Scientist: The target is the NirH subunit of siroheme decarboxylase from Paracoccus pantotrophus: MTAPDDTDRRLIAATQAGLPLDEAPYARIAAELGLTETQVITRLSILHAQGVIRRIAIAPNHYALGMIANGMSVWDVDDAQAEALGERIGALDFVTHCYLRPRAPVWRYNLFAMLHGQSRAEVEQKRAQVRALLGAACRADDILYSTRILKKTGLRLKDG

The starting minibinder is: MSPTEKRLLRLAKIIKRVLKEDKKEDAEELLRAVSELWLVLSENRGEFPSYYDFFFDSMDYVTKFFRKHGRTVFN

All structures and effects on binding here are computed predictions, not measurements.

The first variant makes binder edits Arg32Asn, Asp60Pro and Thr72Lys. Arg32 grazes target Arg101, Asp60 hydrogen-bonds to target His97, and Thr72 pairs backbones with target Leu100. Does predicted binding go down?

Colleague: No, it goes up, and this becomes the reference. Asn32 hydrogen-bonds to target Arg101, Pro60 rests against His97, and Lys72 trades Leu100 for salt bridges with target Glu83 and Glu87. The new polar pairings may help, but no edit is isolated.

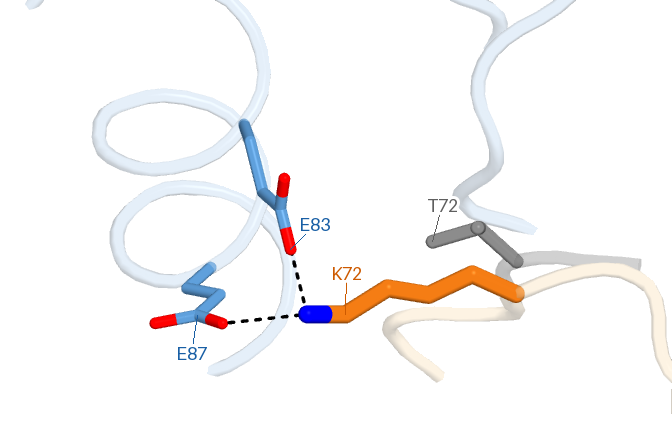
Thr72Lys near target Glu83 and Glu87, with the old side chain gray, the new orange and target residues blue. These views use one predicted model apiece and draw its polar contacts as dashes; the text goes by what most predictions agree on, which may be fewer bonds.

Scientist: Binder Trp38 hydrogen-bonds to target Met72's backbone and nestles against Val74, Trp107 and Leu144. Binder Arg45 bonds to target Asp142 and Ile143, and Met59 touches target Met72, His97, Tyr99 and Met114. Is binding better or worse with Trp38Phe, Arg45Glu and Met59His?

Colleague: Far worse, by prediction. The binder cannot be reliably placed. Lost hydrophobic packing and a negative charge near target Asp142 are possible causes.

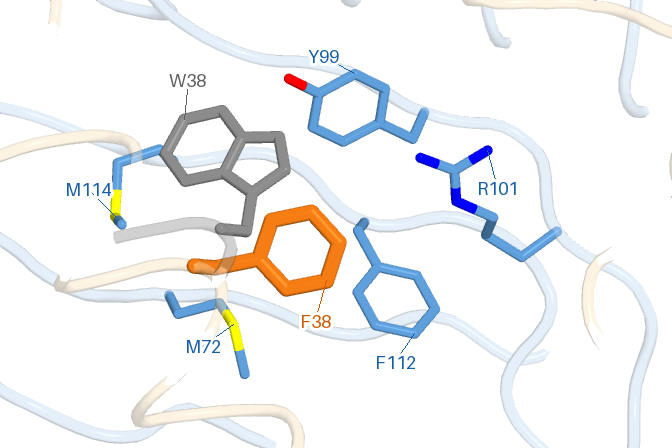
Trp38Phe with target Met72, Tyr99, Arg101, Phe112 and Met114.

Scientist: Binder Ser50, in helix 3, has no lasting target contact. Predict how Ser50Asn affects complex formation.

Colleague: It is predicted to be disfavoured. Asn50 makes no lasting contact either. Binder Phe55 loses target Leu144 while other contacts form, so the cause is unclear.

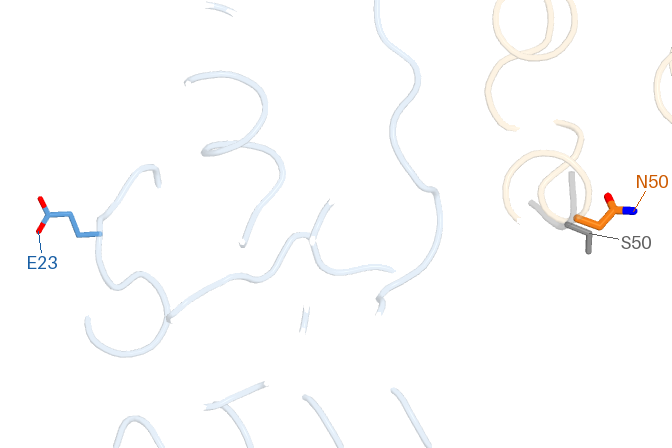
Ser50Asn with target Glu23.

Scientist: Binder Ser42 grazes target Leu144, and Pro60 rests on target His97. Do Ser42Met and Pro60His lower binding?

Colleague: No, predicted binding stays level, and the reference stands. Met42 packs against Leu144, His60 only brushes His97, and binder Arg45 loses its bonds to target Asp142 and Ile143. Gains and losses may cancel.

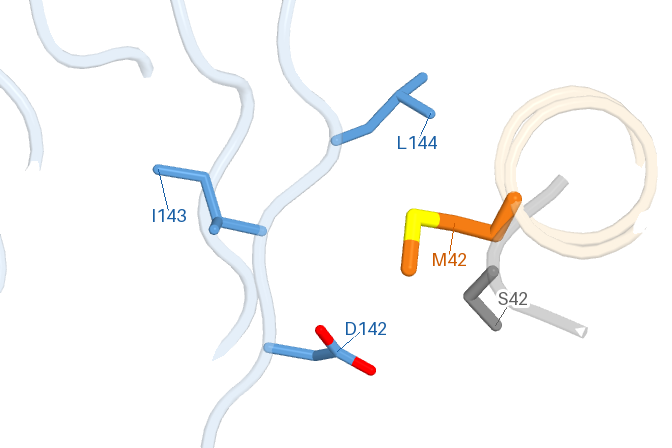
Ser42Met with target Asp142, Ile143 and Leu144.

Scientist: Binder Tyr52, in helix 3, leans on target Leu144. Tell me whether Tyr52Thr binds better or worse than the reference.

Colleague: Better, by prediction, so it becomes the reference. Thr52 lies against target Ser146 and Thr147 instead. A small polar side chain may suit that loop better than a bulky ring.

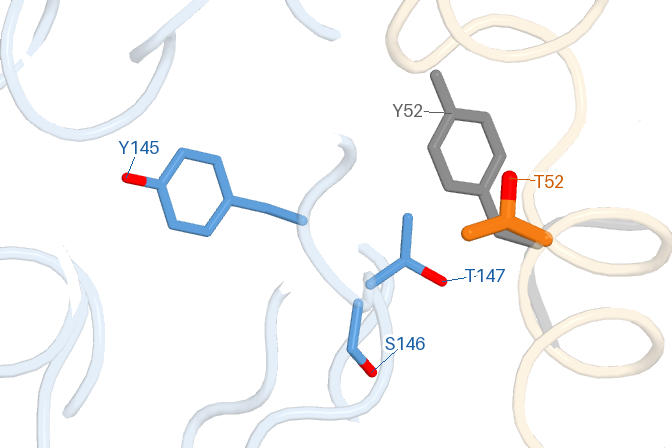
Tyr52Thr with target Tyr145, Ser146 and Thr147.

Scientist: Binder Trp38 still sits against the target's strands, Arg45 pairs with target Asp142, and Ser50 has no steady partner. What do Trp38Phe, Arg45Glu and Ser50Glu do to complex formation?

Colleague: It is predicted to be strongly disfavoured, again without a dependable binding arrangement. Binder Met59 is intact here, so suspicion falls on the two shared edits, though neither is isolated.

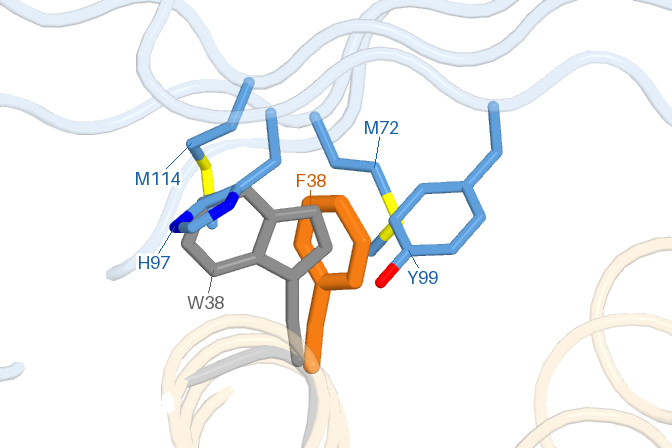
Trp38Phe with target Met72, His97, Tyr99 and Met114.

Scientist: Binder Ser35, in helix 2, hydrogen-bonds to target Arg101 and touches Trp107. Does binding drop with Ser35Ile?

Colleague: Yes, predicted binding drops sharply. Ile35 touches both residues but has no hydroxyl to bond with. Binder Asn32 also loses its Arg101 bond, and Asp53 its salt bridge to target Arg148. This spot probably needs something small and polar.

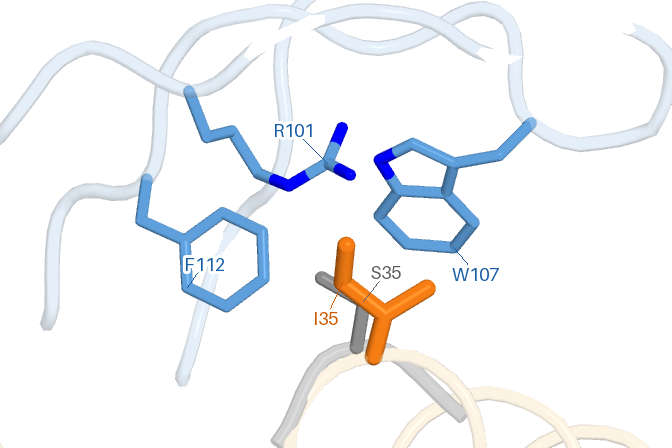
Ser35Ile with target Arg101, Trp107 and Phe112.

Scientist: Binder Ser42 skims target Leu144, while Arg45, in a loop, bonds to target Asp142 and the Ile143 backbone. Do Ser42Lys and Arg45Glu leave binding better or worse?

Colleague: Slightly better in the prediction, and both enter the reference. Lys42 takes over the salt bridge and backbone bond, while Glu45 only brushes target Arg120 and Tyr145. That handover may explain why Arg45Glu is tolerated here: the earlier variants carrying it supply no replacement positive charge.

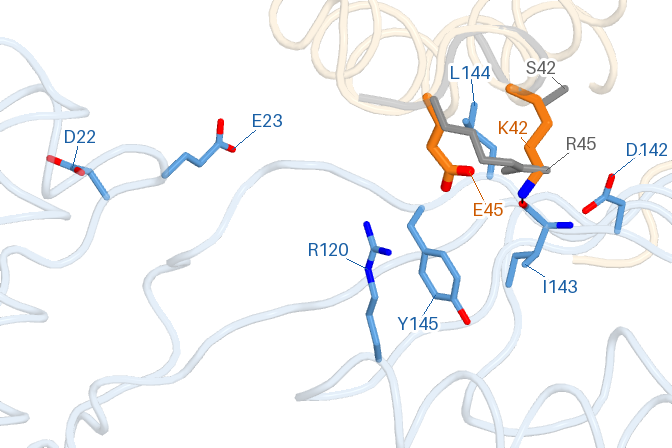
Ser42Lys and Arg45Glu with target Arg120, Asp142, Ile143, Leu144 and Tyr145.

Scientist: Binder Ser50 still lacks a steady partner. Predict the effect of Ser50Asp on complex formation.

Colleague: It is predicted to be essentially unaffected, so serine stays. Asp50 finds no partner, and binder Lys72 swaps its bridge to target Glu87 for a backbone bond with Leu100. The contacts do not explain why aspartate fares better than asparagine.

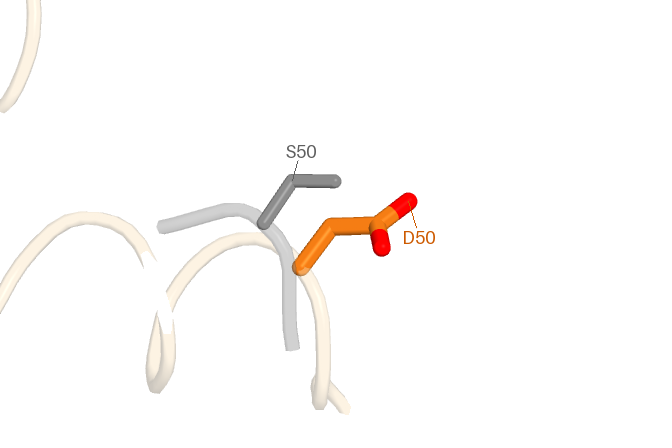
Ser50Asp, with no target residue close enough to draw.

Scientist: Binder Ser35 bonds to target Arg101. Phe56 covers a target patch including Met72, Met114 and Leu144, and Phe74 lies between the target's Glu83 helix and Leu100 strand. Do Ser35Gln, Phe56Glu and Phe74Val reduce binding?

Colleague: Yes, predicted binding falls greatly. Gln35 bonds to the target's Pro102 backbone instead. Glu56 leaves the hydrophobic patch for target Asn70, Ser146 and Lys151, and Val74 keeps a backbone bond to target Cys98 but reaches less surface. The new polar contacts probably cannot replace the lost packing, though blame cannot be assigned to one edit.

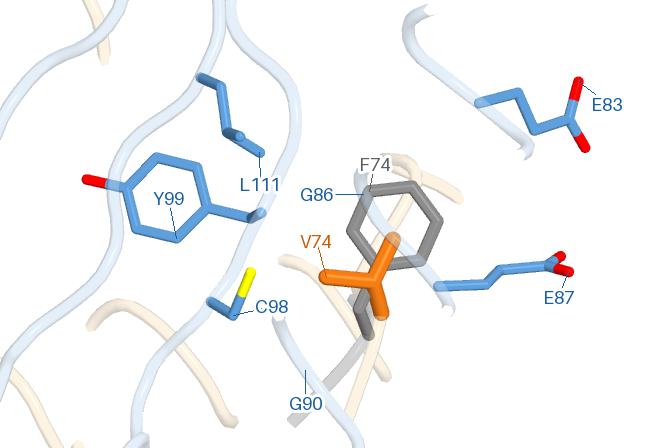
Phe74Val with target Glu83, Gly86, Glu87, Cys98, Tyr99 and Leu111.

Scientist: In the binder's loops, Glu45 brushes target Arg120 and Tyr145, Arg71 grazes target Pro102, and Lys72 bridges target Glu83 and Glu87. Is binding better or worse with Glu45Ile, Arg71Tyr and Lys72His?

Colleague: Neither; predicted binding is about equal, and the reference holds. Ile45 and Tyr71 make no lasting contact, while His72 pairs backbones with target Leu100. That pairing, or new contacts around target Asp22 and Glu23, may offset the lost salt bridges.

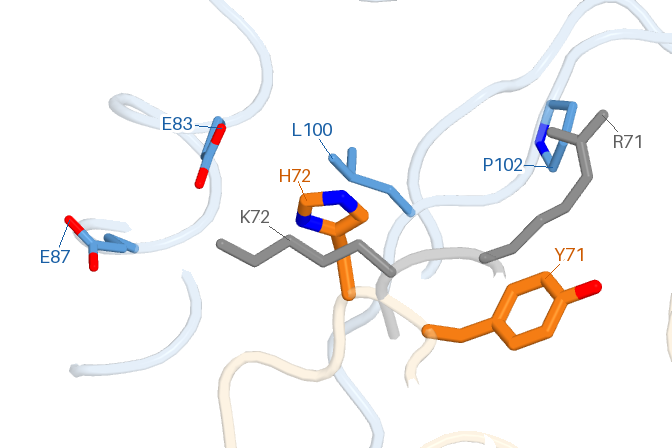
Lys72His and Arg71Tyr with target Glu83, Glu87, Leu100 and Pro102.

Scientist: Binder Asn32 bonds to target Arg101, Asp57 pairs with target Arg148, and Phe74 fills its groove by target Cys98. How do Asn32Gln, Asp57Glu and Phe74Ser affect complex formation?

Colleague: It is predicted to be strongly disfavoured, and the binder shifts. Gln32 has no steady partner, Glu57 moves to the area around target Ile58 and Ala59, and Ser74 touches only target Glu87. Losing several anchors together may unseat the binder.

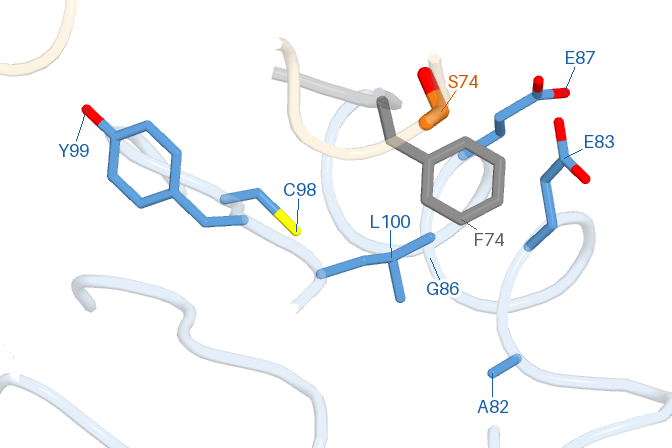
Phe74Ser with target Glu83, Gly86, Glu87, Cys98, Tyr99 and Leu100.

Scientist: Binder Phe66, in helix 3, rests against target Tyr99. Does Phe66Leu weaken binding?

Colleague: No, predicted binding rises slightly, making this the reference. Leu66 keeps that contact, binder Thr63 also reaches Tyr99, and Ser35 and Lys72 gain hydrogen bonds to target Trp107 and Leu100, respectively. The smaller hydrophobic residue may let the surfaces settle closer.

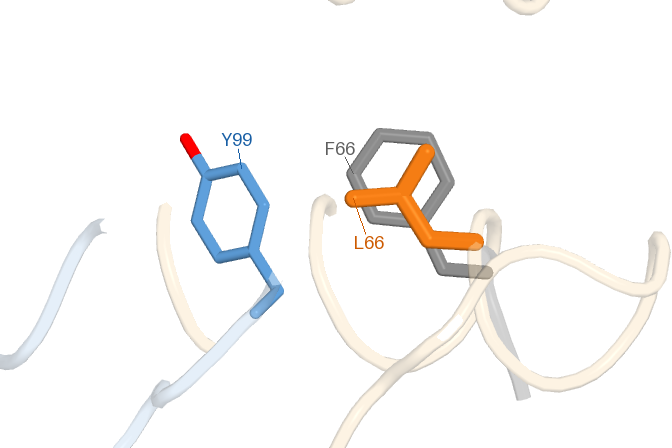
Phe66Leu with target Tyr99.

Scientist: Binder Pro49, early in helix 3, just reaches target Thr147. Tell me whether Pro49Tyr binds better or worse.

Colleague: Neither; modelled binding is about equal, so proline stays. Tyr49 lies against target Ile41 and Thr147, but this extra contact apparently adds little.

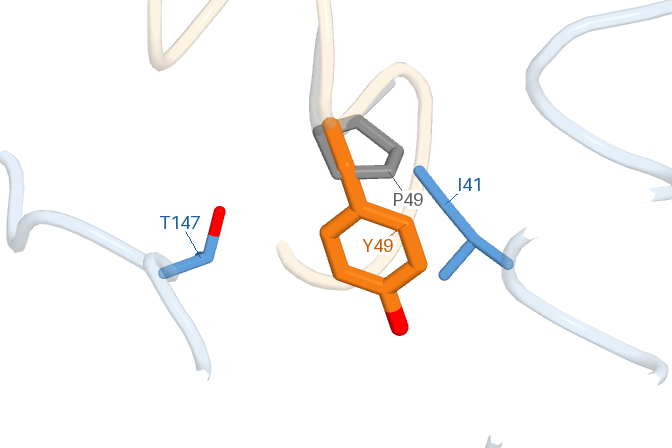
Pro49Tyr with target Ile41 and Thr147.

Scientist: Binder Phe74 pairs backbones with target Cys98 and touches target residues including Glu83, Tyr99, Leu100 and Leu111. Predict what Phe74His does to complex formation.

Colleague: It is predicted to be about unchanged, and phenylalanine stays. His74 keeps the backbone bond but touches only target Gly86, Glu87 and Cys98. Phenylalanine's full reach thus seems dispensable, which cautions against blaming valine or serine alone for the earlier losses.

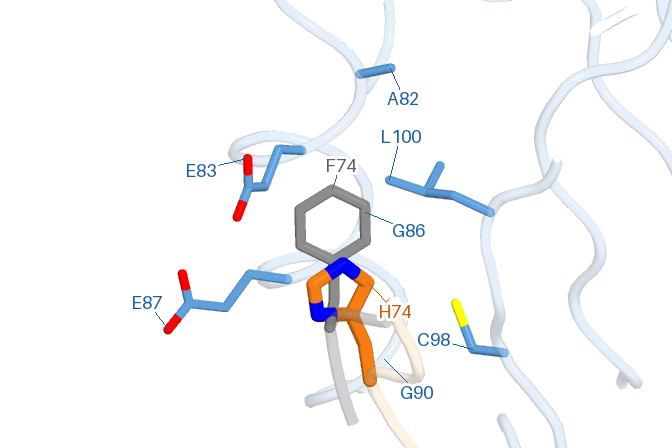
Phe74His with target Glu83, Gly86, Glu87, Cys98 and Leu100.

Scientist: Which design is best overall?

Colleague: The one carrying Arg32Asn, Ser42Lys, Arg45Glu, Tyr52Thr, Asp60Pro, Phe66Leu and Thr72Lys, which is predicted to bind far better than the start: MSPTEKRLLRLAKIIKRVLKEDKKEDAEELLNAVSELWLVLKENEGEFPSYTDFFFDSMPYVTKFLRKHGRKVFN

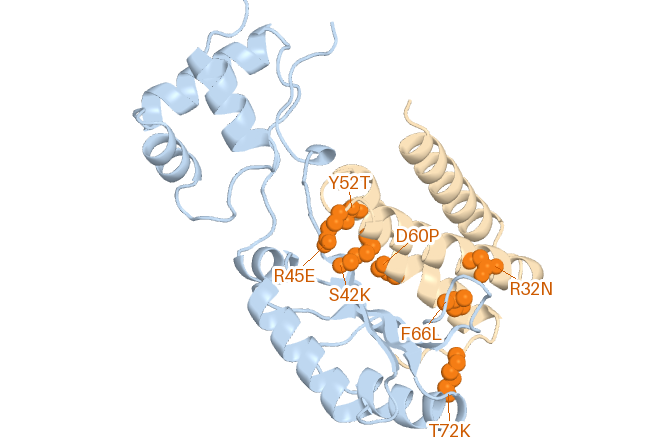
The final complex, with the target pale blue, the binder pale orange and side chains that differ from the start as orange spheres.

Scientist: What does this target want from a binder?

Colleague: The predictions favour a hydrophobic core of binder Trp38, Leu41, Phe55, Phe56 and Met59 over the target strands bearing Met72, Met114 and Leu144, with binder Leu31 and Leu66 against target Tyr99.

Around it, they favour small polar residues: Asn32 and Ser35 at target Arg101, and Thr52 by target Ser146. They also favour a positive charge facing target Asp142, from binder position 42 or 45, and Asp57 opposite target Arg148. The binder's tail holds the target backbone through Lys72, Phe74 and Asn75, with histidine serving about as well at 74.

They argue against isoleucine at binder position 35 and asparagine at 50, and against combinations that shrink Trp38 while removing that positive charge, or strip the ring from 74 while disturbing other anchors such as Phe56. Added contact alone, as at position 49, need not improve predicted binding.